The target is a WYL domain-containing protein from Acinetobacter, and the sequence used here may be just one domain of it. Its binding site lies mostly on β-strands, with neighbouring loops and a helix.

Target sequence: MNLRIGLVRKKKEIVLSVQHQAAEHFEQRQLFSEQKIMKKNDDGSLIISSRIAHQDQIKSLIRFWIPHVKVISPIELQQSVESDLKSYLEI

The binder is a nanobody (VHH), which starts as: QVQLQESGGGLVQAGGSLRLSCAASGRTDDLVRIGWFRQAPGKEREFVTAIVPVVGSANYADSVKGRFTISRDNAKNTAYLQMNSLKPEDTAVYYCAGLPKKNVGSRLRFGYWGQGTQVTVSS

The two are predicted to dock like this:
């Protein structure tokens, strides 16, 4: 059992773009931890924020929503997702 | 389209401060990030800092952390770069850059660029 006090990971804010094809799902429920809808664009897409302590958990959620959810911030998360996709495609 | 215009460059002595502004016009709702790059003579253009205007989240290159601060005024569609404790190695042309919505997820390529403003830090 991890001790929450001794092993607390700092939550990081991430910012995501949600394309219109998936936007309804995010409007109807919270799919990402501490999800906030920051803006709904005229094209039906969303900018959302989320706070999460573990990058591998957030990457699993992002992969589920490919290609409709993309990372705006932080750049290292975007680079990590991009690297995984390139590896998957063997390019 | 989005147009970006920098201002506030100039000559400043080492240890001094300077504030750059980047005014955005046109389809500014297309900008999901706005930031600054710089290019010294004979060197490649390098990332300095960027902010997500809707959220206010910012990130910085290691070389400027603690000295530079990016901010924005969403009502004016303007980003600001406060540069403190300036060093001669900060001398460069500073470019405002914008990340369009369509470029999200593909290497975070900034697609809008200003003309640049010269910052010169003398000893």
């Amino acid at each position: 059992m991890n001790l929450r006090i001794g092993l607390v990971r700092k939550k990081k804010e991430i910012v995501l773009s949600v394309q219109h094809q998936a936007a309804e799902h995010f409007e109807q429920r919270q799919l990402f931890s501490e999800q906030k809808i920051m803006k709904k664009n005229d094209d039906g897409s969303l900018i959302i924020s989320s706070r999460i302590a573990h990058q591998d958990q957030i990457k699993s959620l992002i992969r589920f929503w490919i290609p409709h959810v993309k990372v705006i911030s932080p750049i290292e998360l975007q680079q990590s997702v991009e690297s995984d996709l390139k590896s998957y495609l063997e390019i | 389209q989005v147009q970006l215009q920098e201002s506030g460059g100039g000559l400043v002595q080492a240890g001094g401060s300077l504030r750059l502004s980047c005014a955005a016009s046109g389809r500014t709702d297309d900008l999901v990030r706005i930031g600054w790059f710089r290019q010294a003579p004979g060197k490649e253009r390098e990332f300095v800092t960027a902010i997500v205007p809707v959220v206010g989240s910012a990130n910085y290159a290691d070389s400027v952390k603690g000295r530079f601060t990016i901010s924005r005024d969403n009502a004016k569609n303007t980003a600001y770069l406060q540069m403190n404790s300036l060093k001669p190695e900060d001398t460069a042309v500073y470019y405002c850059a914008g990340l369009p919505k369509k470029n999200v997820g593909s290497r975070l390529r900034f697609g809008y660029w200003g003309q640049g403003t010269q910052v010169t830090v003398s000893s």

The target's strands offer hydrophobic V15, M38, I47 and I72 among polar residues such as E13, K39, N41 and S73. D42 and D43 sit in a loop, and I75, Q78 and E82 on the helix. Numbering is sequential along each chain and follows no antibody scheme. All structures and outcomes here are computed predictions, not experimental measurements. Each round applies one or more swaps to the working design, meaning the best binder so far, and is compared with it.

Round 1 is K101→F in CDR3: essentially no change in predicted binding. The lysine forms a salt bridge with target D43, whereas the phenylalanine rests against target S17, Q19 and S45. Elsewhere, binder R33 gains a hydrogen bond to the backbone of target I72, binder R107 no longer sits near the like-charged target K86, and binder L108 loses target I75. Gains and losses may cancel, and the swap is not kept.

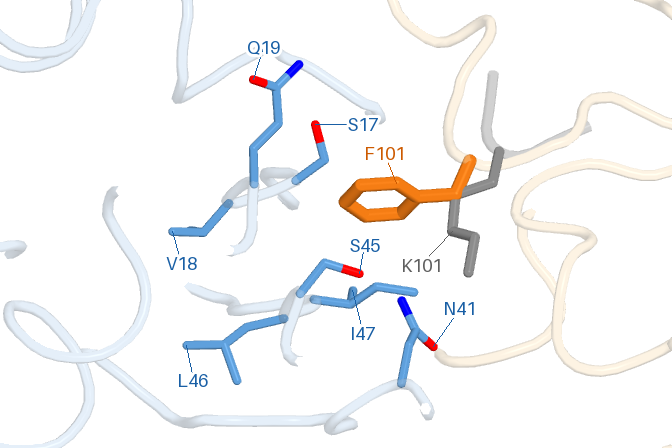
K101→F near target S17, Q19 and S45, with the old side chain gray, the new one orange and target residues blue. Here and below, any dashes link polar atoms that lie close in one sampled model; the text goes by what most predictions agree on, which may be fewer bonds.

Round 2 combines V52→L and S57→L in CDR2 with K101→R, and predicted affinity is diminished. Originally, V52 touches target I72, S57 hydrogen-bonds to target E13, and K101 pairs with target D43. The variant cannot be placed reliably on the target. A leucine side chain cannot make serine's hydrogen bond, but any of the swaps could be responsible.

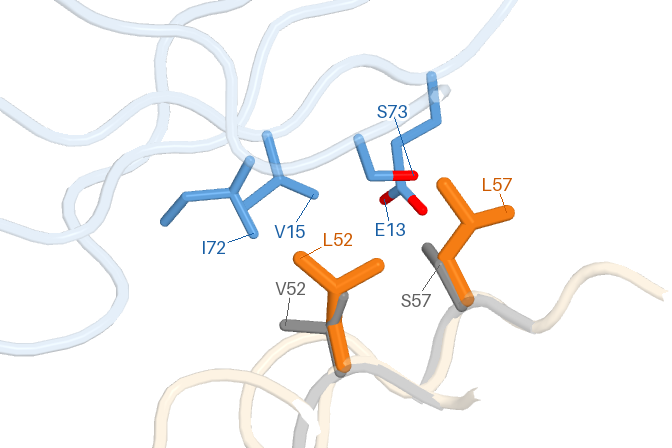
S57→L and V52→L overlaid on the earlier design's pose, near target E13, V15 and I72.

In round 3, swap in G105→I in CDR3 and the nanobody ends up a weaker predicted binder. The glycine backbone hydrogen-bonds to target Q78, and with isoleucine no dependable binding geometry emerges. A branched side chain may crowd that approach or restrict the loop's shape.

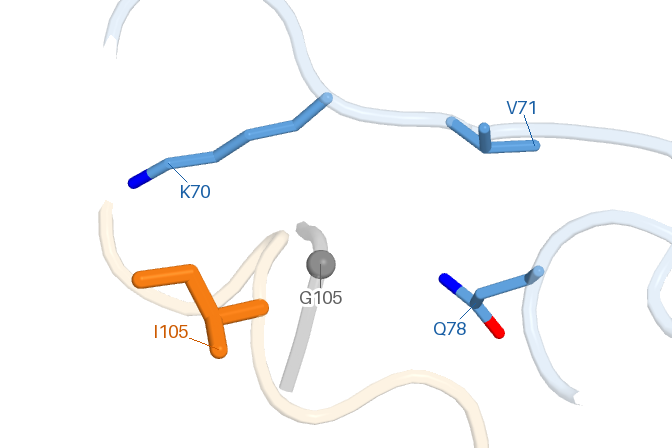
G105→I near target K70, V71 and Q78.

In round 4, R33→F in CDR1 appears detrimental to modelled binding. Arginine lies against target I72, while the phenylalanine variant's placement is uncertain. A rigid ring may fit poorly where a flexible chain can adapt.

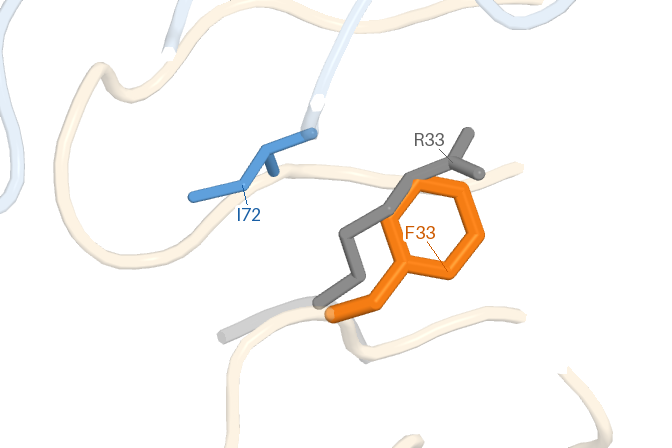
R33→F overlaid on the earlier design's pose, beside target I72.

For round 5's V52→S variant, predicted affinity falls. Valine makes a hydrophobic contact with target I72, which a small polar serine would probably supply less well. There is no trustworthy structure of the new complex to confirm this.

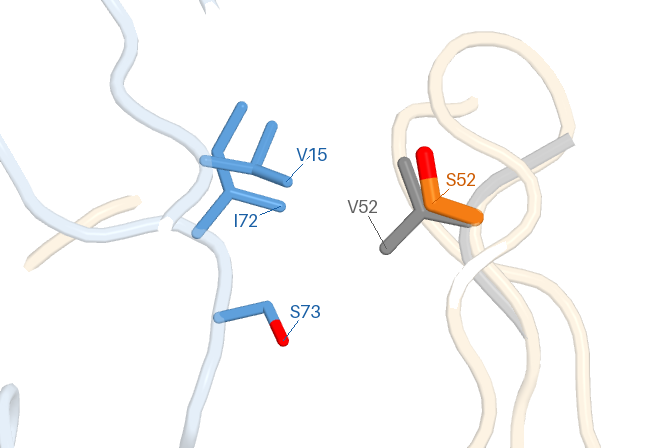
V52→S overlaid on the earlier design's pose, near target V15, I72 and S73.

Round 6 is G105→S: a worse predicted binder. The variant has no well-defined position on the target, so the fate of the backbone bond to target Q78 is unknown. Serine is small and polar, which suggests that isoleucine's bulk and hydrophobicity are not the whole problem.

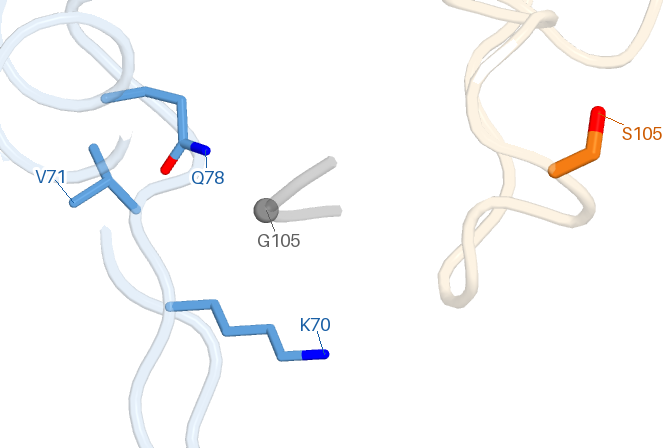
G105→S overlaid on the earlier design's pose, near target K70, V71 and Q78.

With S57→F in round 7, computed affinity is diminished versus the working design. The swap removes the hydroxyl available to bond with target E13 and leaves the binding mode unresolved. A large nonpolar ring may be unwelcome beside that carboxylate.

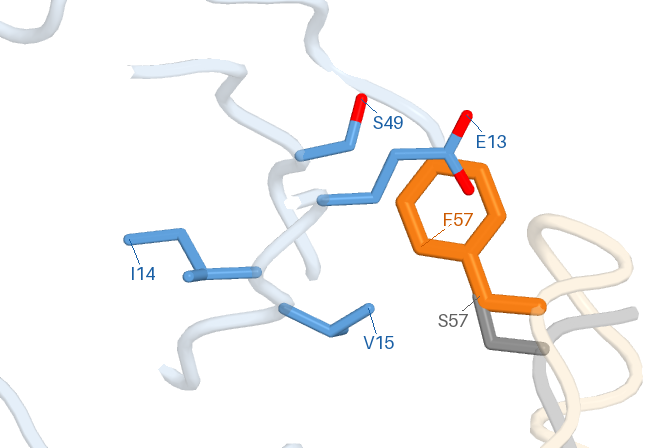
S57→F near target E13, V15 and S49.

In round 8, swap in G105→A and the nanobody is expected to bind more weakly. Again, the arrangement with a backbone bond to target Q78 gives way to an uncertain one. Since even a methyl group is costly, the loop may need glycine's backbone freedom or its lack of a side chain.

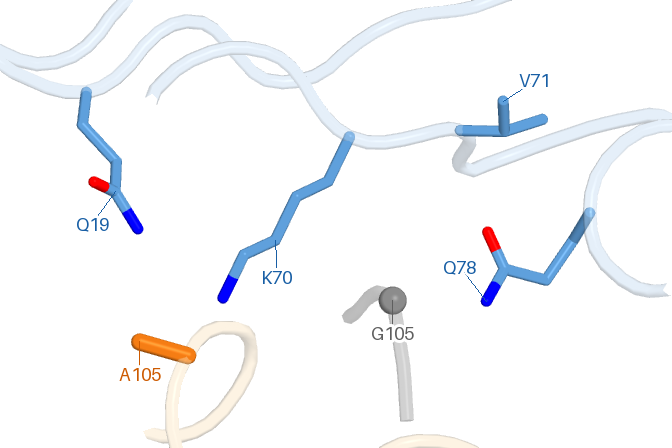
G105→A overlaid on the earlier design's pose, near target K70, V71 and Q78.

In round 9, D29→E in CDR1 together with V104→T and L108→Y in CDR3 appears detrimental to predicted binding. Beforehand, D29 is near the like-charged target D42, V104 touches target I72, and L108 lies against target I75 and Q78. The swaps keep the negative charge and add polarity at hydrophobic contacts, but the new complex is too uncertain to show which matters.

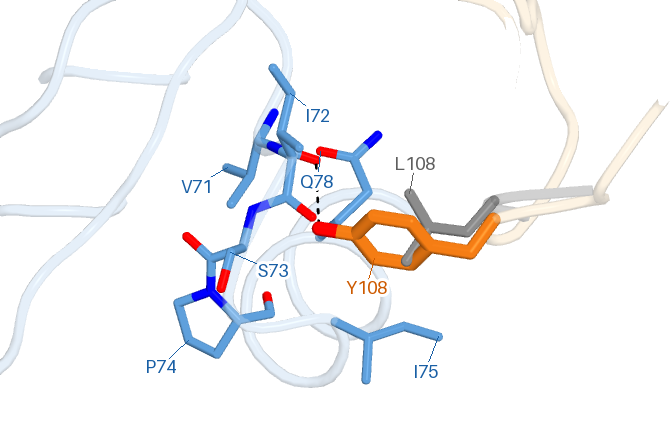
L108→Y near target I72, I75 and Q78.

For round 10's R33→M variant, predicted affinity rises. Methionine keeps the contact with target I72 and also reaches I75. Flexible like arginine but uncharged, it plausibly fits this hydrophobic patch in a way that phenylalanine cannot. Elsewhere, binder D29 gains a backbone hydrogen bond to target K39, binder framework residue F47 meets target I75, and binder N59 hydrogen-bonds to target S73. The swap enters the working design.

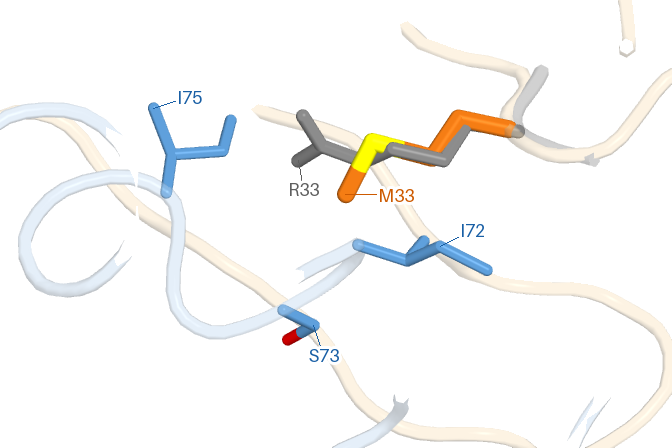
R33→M near target I72, S73 and I75.

Round 11 is K101→F again, now alongside M33: a better predicted binder. The lysine touches target N41 and forms a salt bridge with D43, and the ring lies against both. Binder R27 gains a salt bridge with target D42 and binder V32 meets target I47, although binder D30 now brings a like charge near D42. Binder V52, V54 and L108 lose contact with target I72, I47 and I75, respectively. The ring has different partners than in round 1, so its value seems to depend on the surrounding interface. The swap is kept.

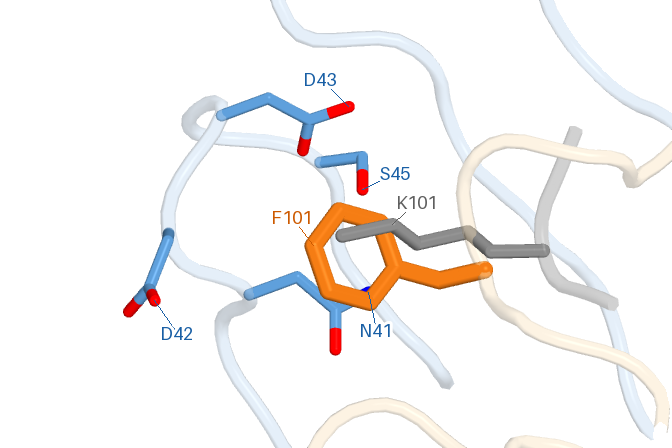
K101→F near target N41, D42 and D43.

Round 12 combines S57→A with F101→Y and G111→A in CDR3, and predicted affinity is improved. A57 gives up the hydrogen bond to target E13 and only grazes the surface. Y101 keeps the ring's contacts with target N41 and D43, position 111 has no lasting contact before or after, and binder V104 loses target K70. These contacts do not explain the gain, and no single swap can be credited. All three are carried forward.

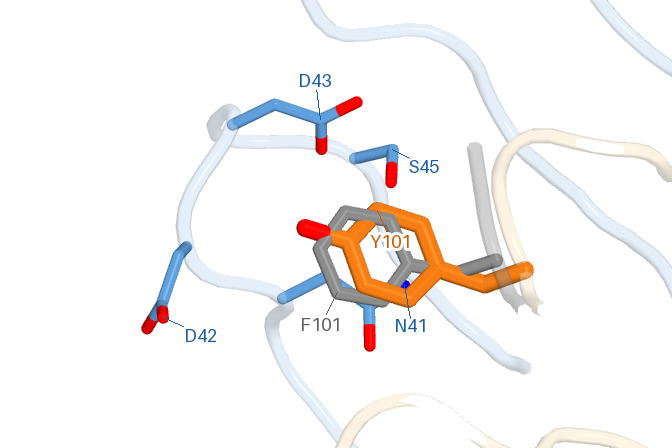
F101→Y near target N41, D42 and D43.

In round 13, swap in V55→T in CDR2 and the nanobody is predicted to bind much like the working design. Valine touches target E13, V15 and M38, and threonine retains V15 and M38. Their similar branched shapes probably explain the tolerance. Valine stays.

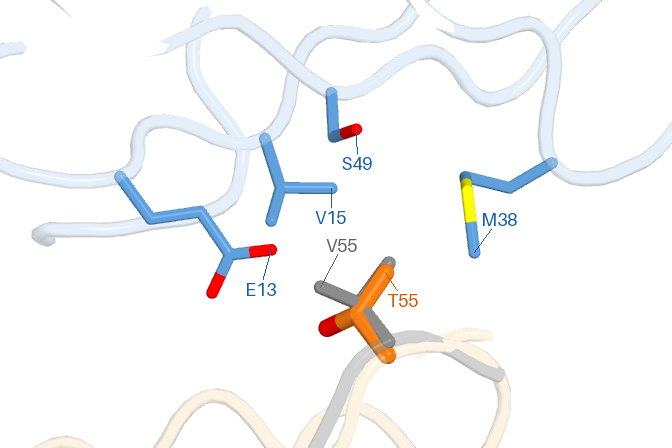
V55→T near target E13, V15 and M38.

In round 14, V32→Y in CDR1 appears severely detrimental to modelled binding. Valine nestles against target I47 and I72, whereas the tyrosine variant finds no convincing placement. The hydrophobic space there is probably too tight for a large ring.

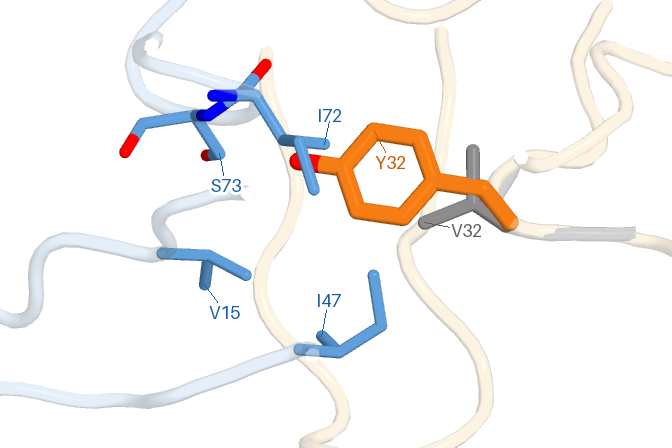
V32→Y overlaid on the earlier design's pose, near target V15, I47 and I72.

For round 15's V55→F variant, predicted affinity falls sharply. Phenylalanine keeps valine's contacts with target E13, V15 and M38 and adds S49, so the contacts alone do not account for the loss. Given that threonine is tolerated, excess bulk is a plausible cause.

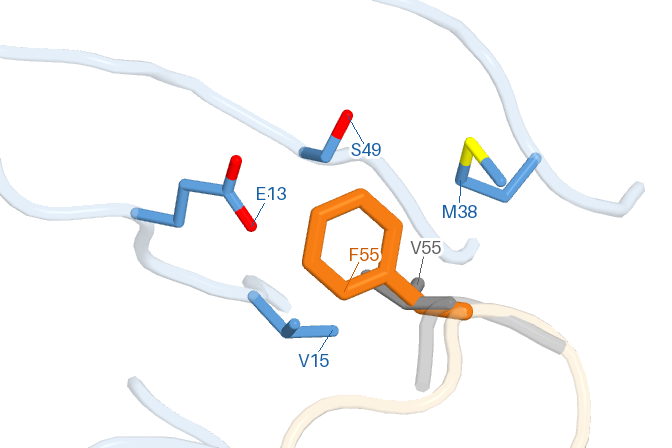
V55→F near target E13, V15, M38 and S49.

Round 16 is D30→Y and L31→H in CDR1 with G105→R: a much worse predicted binder. Positions 30 and 31 lose their faint contact with target K39. G105 by now only brushes target K70, Q78 and E82, and arginine brushes K70 alone, while binder V104 regains K70. These modest changes hardly explain so large a drop. It fits the earlier preference for glycine, though that swap is not isolated here.

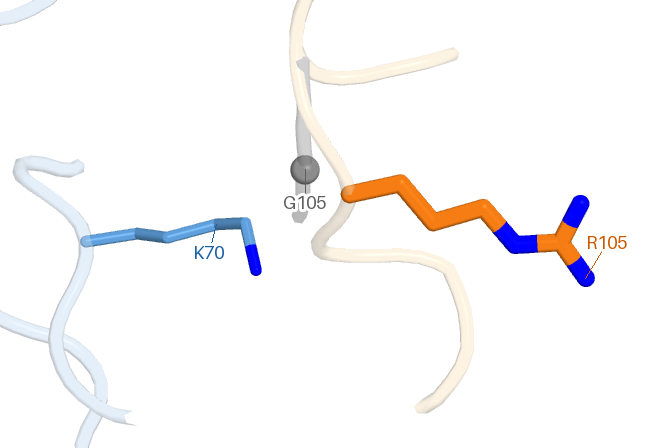
G105→R beside target K70.

Round 17 combines V32→F with A57→M and N59→L in CDR2, and computed affinity is greatly diminished. In the working design, V32 contacts target I47 and I72, and A57 skims the surface. N59 hydrogen-bonds to target S73 and the backbone of I75, and also rests against I75. The variant's binding mode is unresolved. Crowding at 32 or 57 and the loss of the amide at 59 are all possible causes.

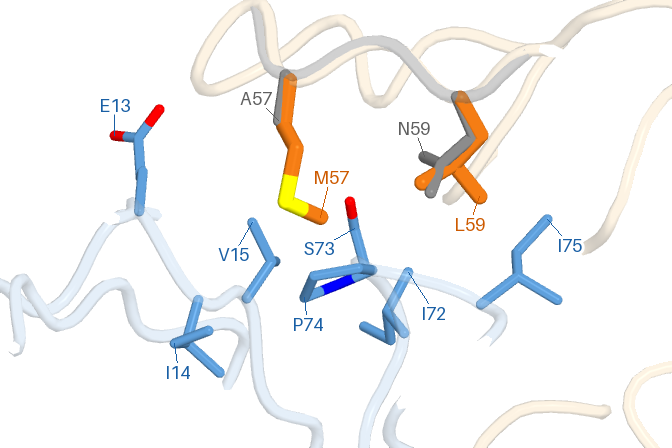
N59→L and A57→M overlaid on the earlier design's pose, near target E13, S73 and I75.

In round 18, swap in S106→K in CDR3 and predicted binding ends up about the same. Serine only grazes target E82, and lysine makes no persistent contact despite its complementary charge. The position seems too peripheral to hold a salt bridge, and serine stays.

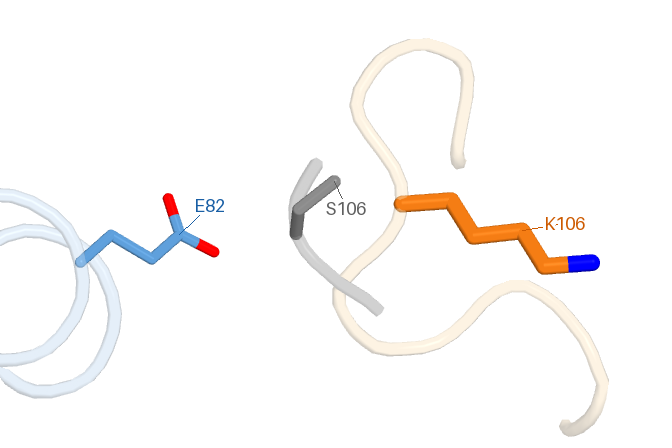
S106→K beside target E82.

In round 19, the combination of V55→T, Y101→V and V104→Y appears detrimental to predicted binding. T55 loses target E13, and V101 keeps target N41 but loses D43. Position 104 trades contact with target S17 and I72 for a glancing touch on K70, and binder M33 loses target I75. New contacts from binder V54 to target I47 and binder N59 to target S73, plus a backbone hydrogen bond from binder N103 to target K70, seem not to compensate. Since V55→T alone is neutral, the CDR3 swaps are the likelier cause.

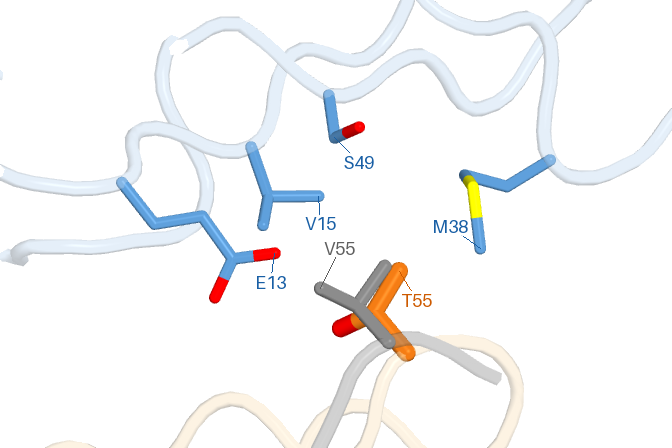
V55→T near target E13, V15 and M38.

The best design overall comes from round 12 and carries R33→M, S57→A, K101→Y and G111→A. It is predicted to bind far better than the start, with moderate confidence in the modelled interface.

Final sequence: QVQLQESGGGLVQAGGSLRLSCAASGRTDDLVMIGWFRQAPGKEREFVTAIVPVVGAANYADSVKGRFTISRDNAKNTAYLQMNSLKPEDTAVYYCAGLPYKNVGSRLRFAYWGQGTQVTVSS

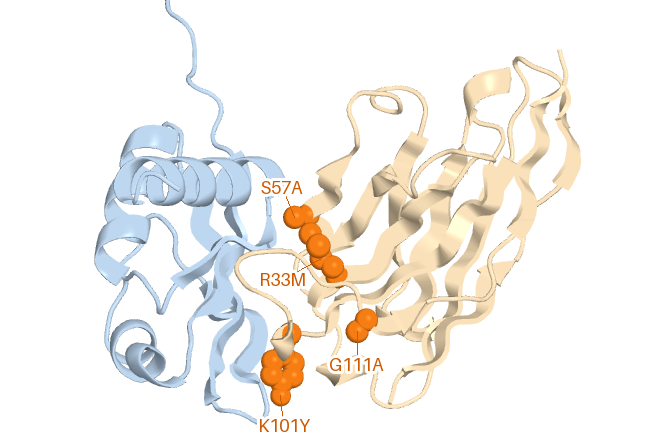
The whole final complex, with the target pale blue, the binder pale orange and side chains that differ from the start as orange spheres.

Against this target, the predictions favor compact or flexible nonpolar side chains over the hydrophobic surface. Binder V32, M33 and V104 gather around target I72, binder M33, F47 and L108 cover target I75, and binder V54 and V55 meet target M38. Methionine is the favored residue among those tried at 33, and 55 accepts valine or threonine. At the polar edges, the favored design uses binder N59 to hydrogen-bond to target S73 and the I75 backbone, and binder D29 for a backbone bond to target K39. Once M33 is present, an aromatic ring at binder 101 suits target N41 and D43.

The predictions also favor keeping binder G105 and a small residue at 57. They argue against aromatic rings at binder positions 32, 33, 55 and 57, and against serine at 52, at least in the starting interface. Replacing binder N59, V104 or L108 also calls for caution, although that evidence comes only from combined swaps.